The target is a DUF3253 domain-containing protein from Gammaproteobacteria.

Here is its sequence: MMHLCESIEHTLLRLLAARAGDASICPSEVARTLDGDSETWRGLMPSIRIVAARLAQSEVIEVTQRGHAVDIAQAHGPVRLKRGKGFDEAYAEGLAVIAGR

And here is our starting binder, a nanobody, numbered sequentially along its chain: QVQLVESGGGLVQPGGSLRLSCAASGFTFSKYIMSWVRQAPGEGFEWVSSIYIGGNTIDGDSAKGRFTTSRDDAKNTLYLQMSNLQPEDTGVYYCATDLFTILYRGKGSWGQGTQVTVSS

Every structure and every effect on binding that I describe is a computed prediction, not a measurement.

We begin with Y104Q, and the sequence containing it is predicted to bind far more loosely than the start. In the binder's CDR3, Y104 lies against target C5, E6, E9, V51 and R54, hydrogen bonding to R54 and, through its backbone, to E9. With glutamine, the binder cannot be placed reliably. Probably a flexible amide cannot replace the broad ring, and we keep the tyrosine.

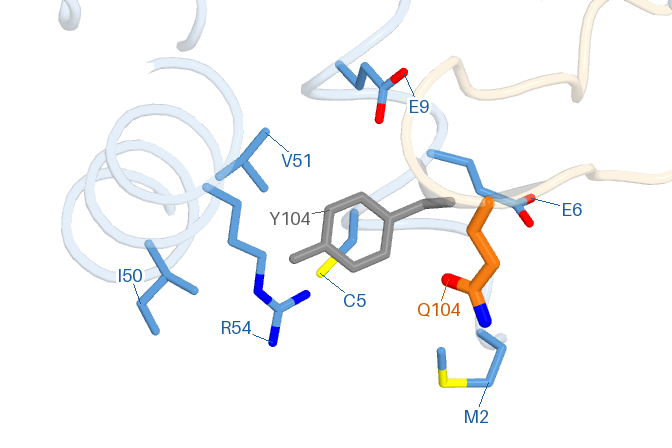
Y104Q, with the old side chain in gray, the new one in orange, and target residues including E6, E9 and R54 in blue. Each close-up shows one of several predicted models, with close polar atoms joined by dashes; only those that persist from model to model count as bonds in the text.

Applied to the starting design, Y52R strongly disfavors predicted binding. This CDR2 tyrosine hydrogen bonds to target T11 and rests against T11, T33 and L34. The arginine variant has no dependable bound arrangement, so I can only infer that a long, charged side chain suits this uncharged patch poorly.

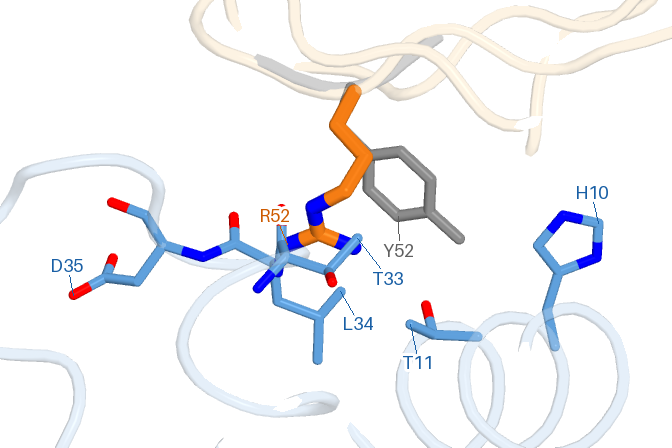
Y52R, laid onto the earlier design's pose, beside target T11, T33 and L34.

With T101Q on the binder, computed affinity decreases. In CDR3, threonine touches target E6, E9 and H10, while glutamine retains only E6. Target H10 gains a hydrogen bond from binder Y52 but loses those with S50 and the F100 backbone, and the binder's G106 backbone lets go of E6. The longer side chain seems to unsettle its neighbors.

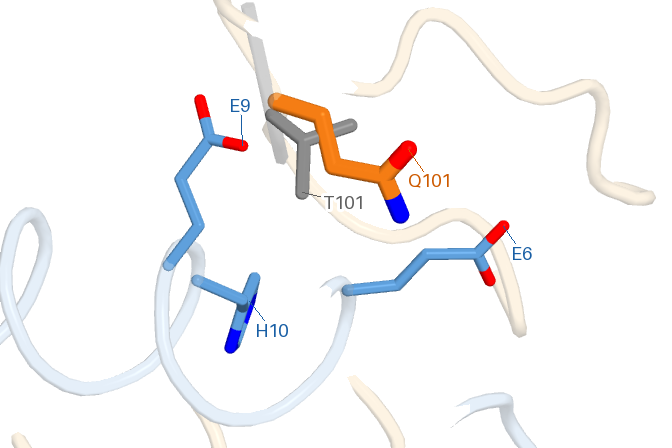
T101Q with target E6, E9 and H10.

Next we evaluate F100Y, and this binder is expected to bind more weakly than the start. The CDR3 phenylalanine nestles among target L13, Y91, G94 and I98, its backbone bonded to H10. Tyrosine meets G94, V97 and I98 instead, giving up L13, Y91 and that bond. My reading is that this largely hydrophobic site accommodates a hydroxyl badly.

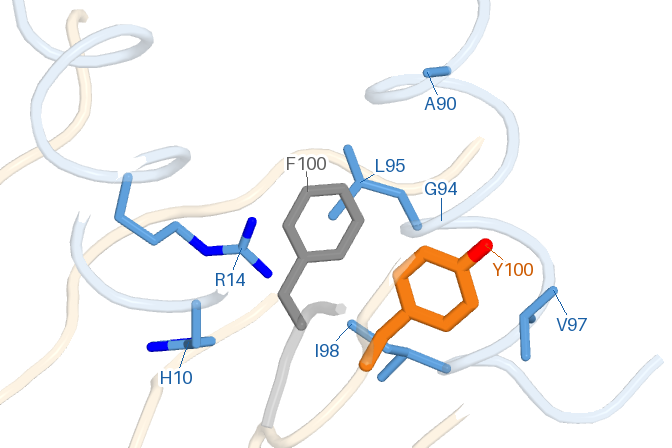
F100Y with target residues including H10, G94, V97 and I98.

Adding G108Q to the binder should make binding weaker. This CDR3 glycine has no consistent contact with the target, whereas glutamine reaches target I98 and makes a backbone hydrogen bond to R101. Those gains don't explain the loss, though the loop may need glycine's backbone freedom.

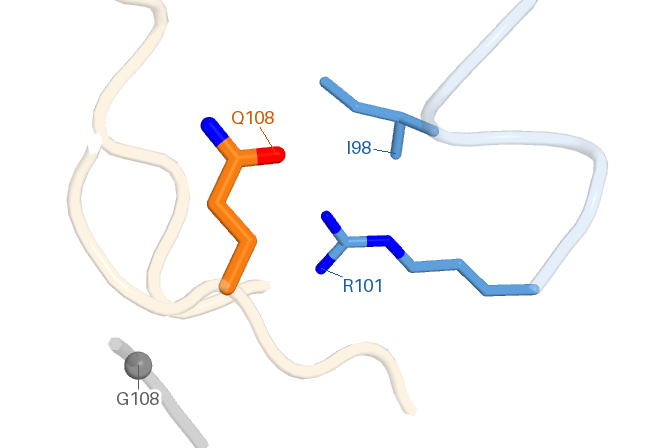
G108Q with target I98 and R101.

The Y104I variant is predicted to lose affinity. Where the binder's tyrosine spans the target from C5 and E9 across to V51 and R54, isoleucine only grazes E6. The backbone bonds from binder F100 to target H10 and from binder G106 to target E6 also disappear. Hydrophobic character alone is apparently not enough here.

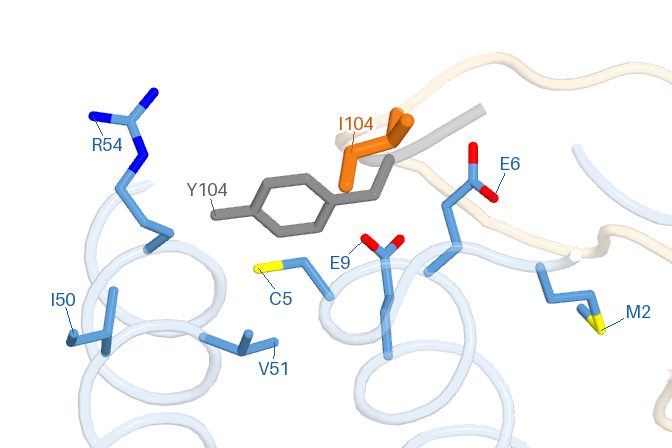
Y104I with target residues including C5, E6, E9 and R54.

The sequence containing S35H binds far more loosely in the prediction. This CDR1 serine just brushes target H10, and with histidine no convincing complex emerges. There may simply be no room for a ring, a reminder that light contact need not mean free space.

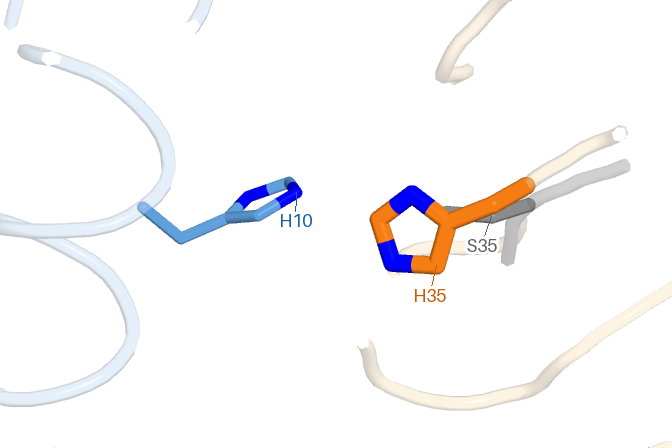
S35H beside target H10.

Applied to the best design so far, still the start, I102K disfavors modelled binding. The CDR3 isoleucine leans on target A90 and bonds through its backbone to E9. Lysine loses that bond and only skims target A90 and E93, while binder L99 comes away from target E6 and H10. A nearby glutamate, it seems, does not repay the loss of a well-seated nonpolar side chain.

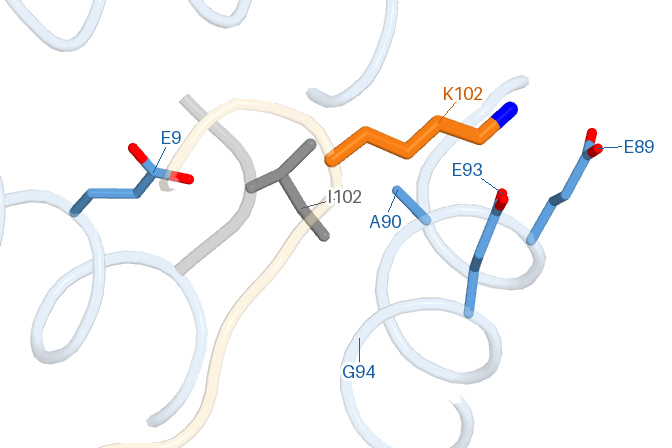
I102K with target residues including E9, A90 and E93.

With Y52M on the binder, predicted affinity drops sharply. Methionine is hydrophobic, but it has neither the ring that tyrosine sets against target T11, T33 and L34 nor a hydroxyl to offer T11. Either absence could matter, and the complex is too uncertain to show new contacts.

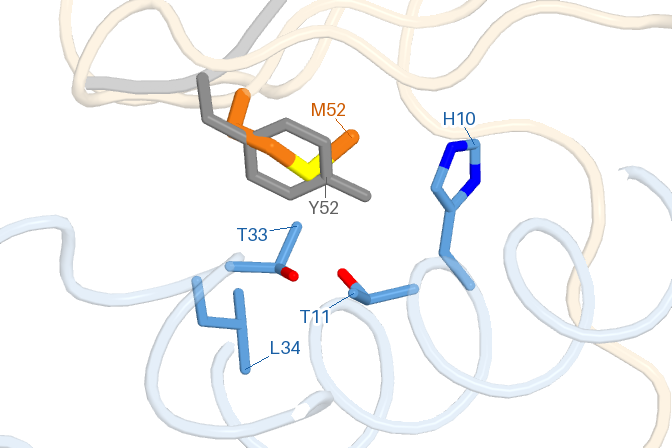
Y52M with target H10, T11, T33 and L34.

In the next step we evaluate Y104R, which is expected to bind more weakly than the best design so far. Arginine forms a salt bridge with target E6, but surrenders tyrosine's contacts with C5, E9, V51 and R54. Elsewhere, contacts are both gained and lost. The charge pair appears to be worth less than the fit of the ring.

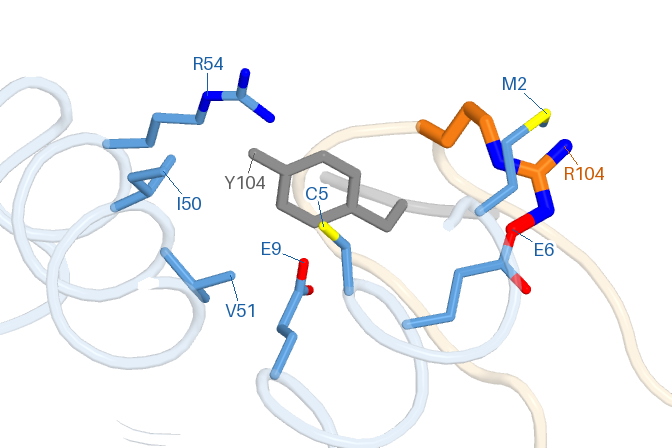
Y104R with target residues including E6, E9, V51 and R54.

Adding Y52L to the binder should make binding much weaker. Tyrosine's hold on target T11, T33 and L34 gives way to a binder with no trustworthy placement. As with methionine, a nonpolar side chain without the ring and hydroxyl seems insufficient.

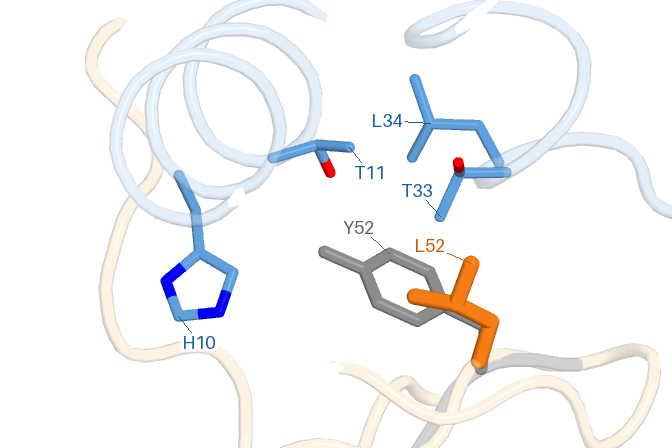
Y52L, superimposed on the earlier design's pose, with target H10, T11, T33 and L34.

The N56K variant is predicted to gain affinity. In CDR2, asparagine has only glancing contact with target R32, T33 and G36, while lysine settles against T33. No salt bridge appears, so the benefit may come from the hydrocarbon stretch of the lysine. We carry N56K forward in the best design so far.

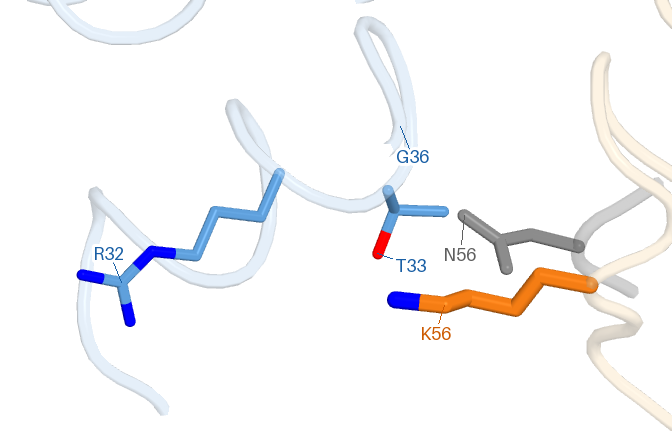
N56K with target R32, T33 and G36.

The sequence that adds Y52F is computed to bind far more loosely than the N56K design, and its position on the target is unresolved. This substitution keeps the ring and removes only the hydroxyl. That points to the hydrogen bond with target T11 as important, which also fits the arginine, methionine and leucine results.

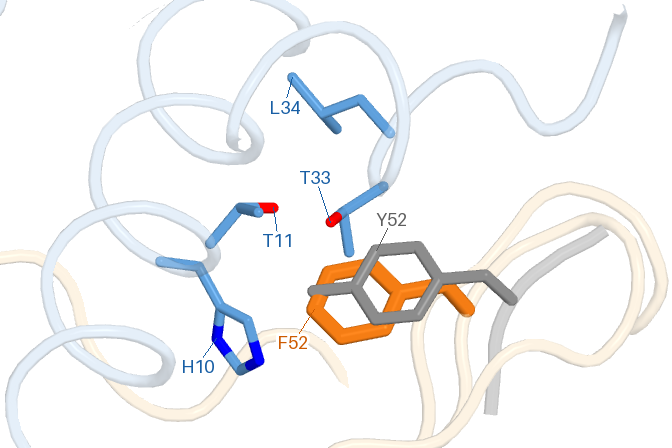
Y52F with target H10, T11, T33 and L34.

Applied to the best design so far, T101I strongly disfavors predicted binding. In this background, threonine and isoleucine both touch target E6 and E9, so the direct contacts offer no explanation. Further off, binder W47 loses target H10 and I98, binder I102 loses target V60, and binder F100 gains target R14. Together with T101Q, this suggests that a small polar residue helps seat the loop.

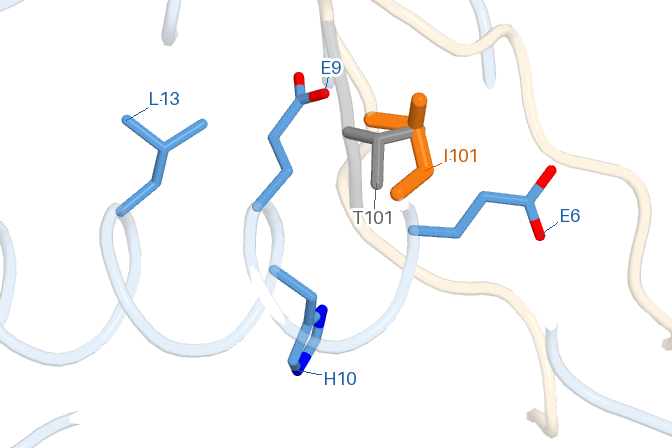
T101I with target E6, E9, H10 and L13.

With L103I on the binder, computed affinity increases relative to the best design so far. At this CDR3 position, both isomers sit against target E9, R54 and L55 and make the backbone bond to E9. The contacts don't account for the gain, although branching nearer the backbone might steady the loop. We keep L103I alongside N56K.

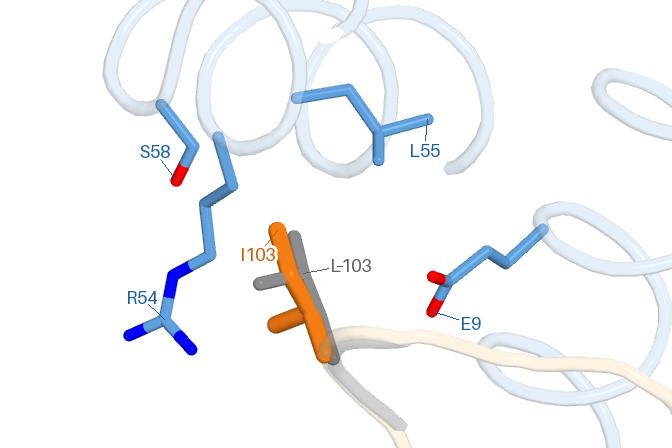
L103I with target E9, R54, L55 and S58.

Now we evaluate I103H, and this binder is expected to bind much more weakly than the best design so far. Histidine preserves the backbone bond to target E9 and the contact with R54, but no longer fits closely against E9 or L55. A polar ring probably matches this surface less well than either aliphatic chain, and isoleucine stays.

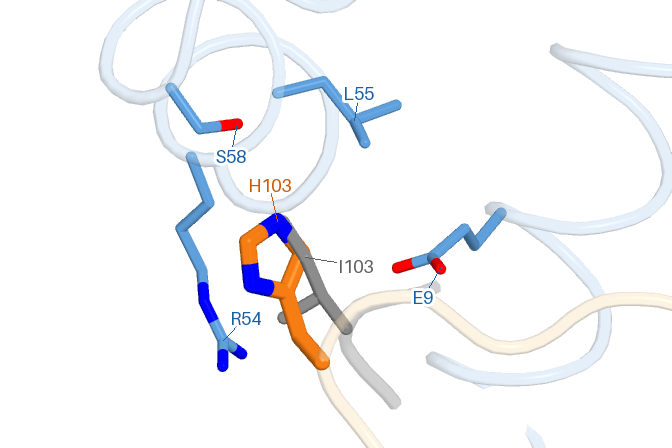
I103H with target E9, R54, L55 and S58.

The best design overall is therefore N56K+L103I. It is predicted to bind far better than the start, with moderate confidence in the modelled interface.

Here is its sequence: QVQLVESGGGLVQPGGSLRLSCAASGFTFSKYIMSWVRQAPGEGFEWVSSIYIGGKTIDGDSAKGRFTTSRDDAKNTLYLQMSNLQPEDTGVYYCATDLFTIIYRGKGSWGQGTQVTVSS

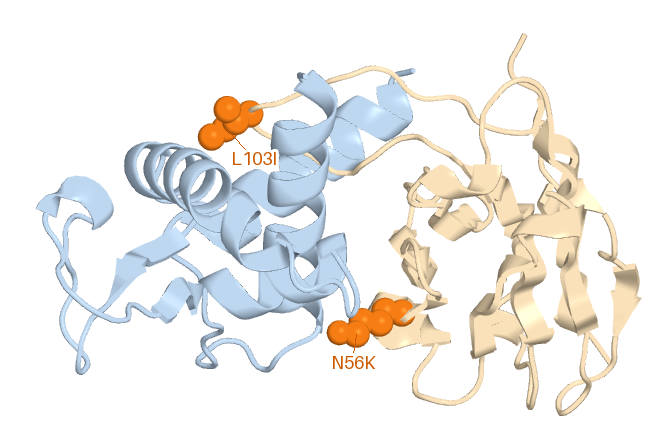
The whole final complex, with the target in pale blue, the binder in pale orange and the side chains of N56K+L103I as orange spheres.

So what does this target want from a binder? The predictions favor a CDR3 whose backbone hydrogen bonds to target E9 and H10, with closely fitted side chains around those bonds. On the binder, that means phenylalanine at 100 for the hydrophobic site near target L13 and I98, a small threonine at 101, isoleucines at 102 and 103, and tyrosine at 104 reaching target V51 and R54. In CDR2, they favor tyrosine at 52, hydroxyl included, for target T11, and lysine at 56 against target T33. Binder F45, W47, I58 and W110 add further packing, though no step tests them.

The predictions argue against replacing the tyrosine at 52 or 104, putting polar or charged groups at 100, 102 or 103, and enlarging binder S35, T101 or G108. They also favor preserving the existing fit over gaining an isolated contact, even when that contact is a salt bridge.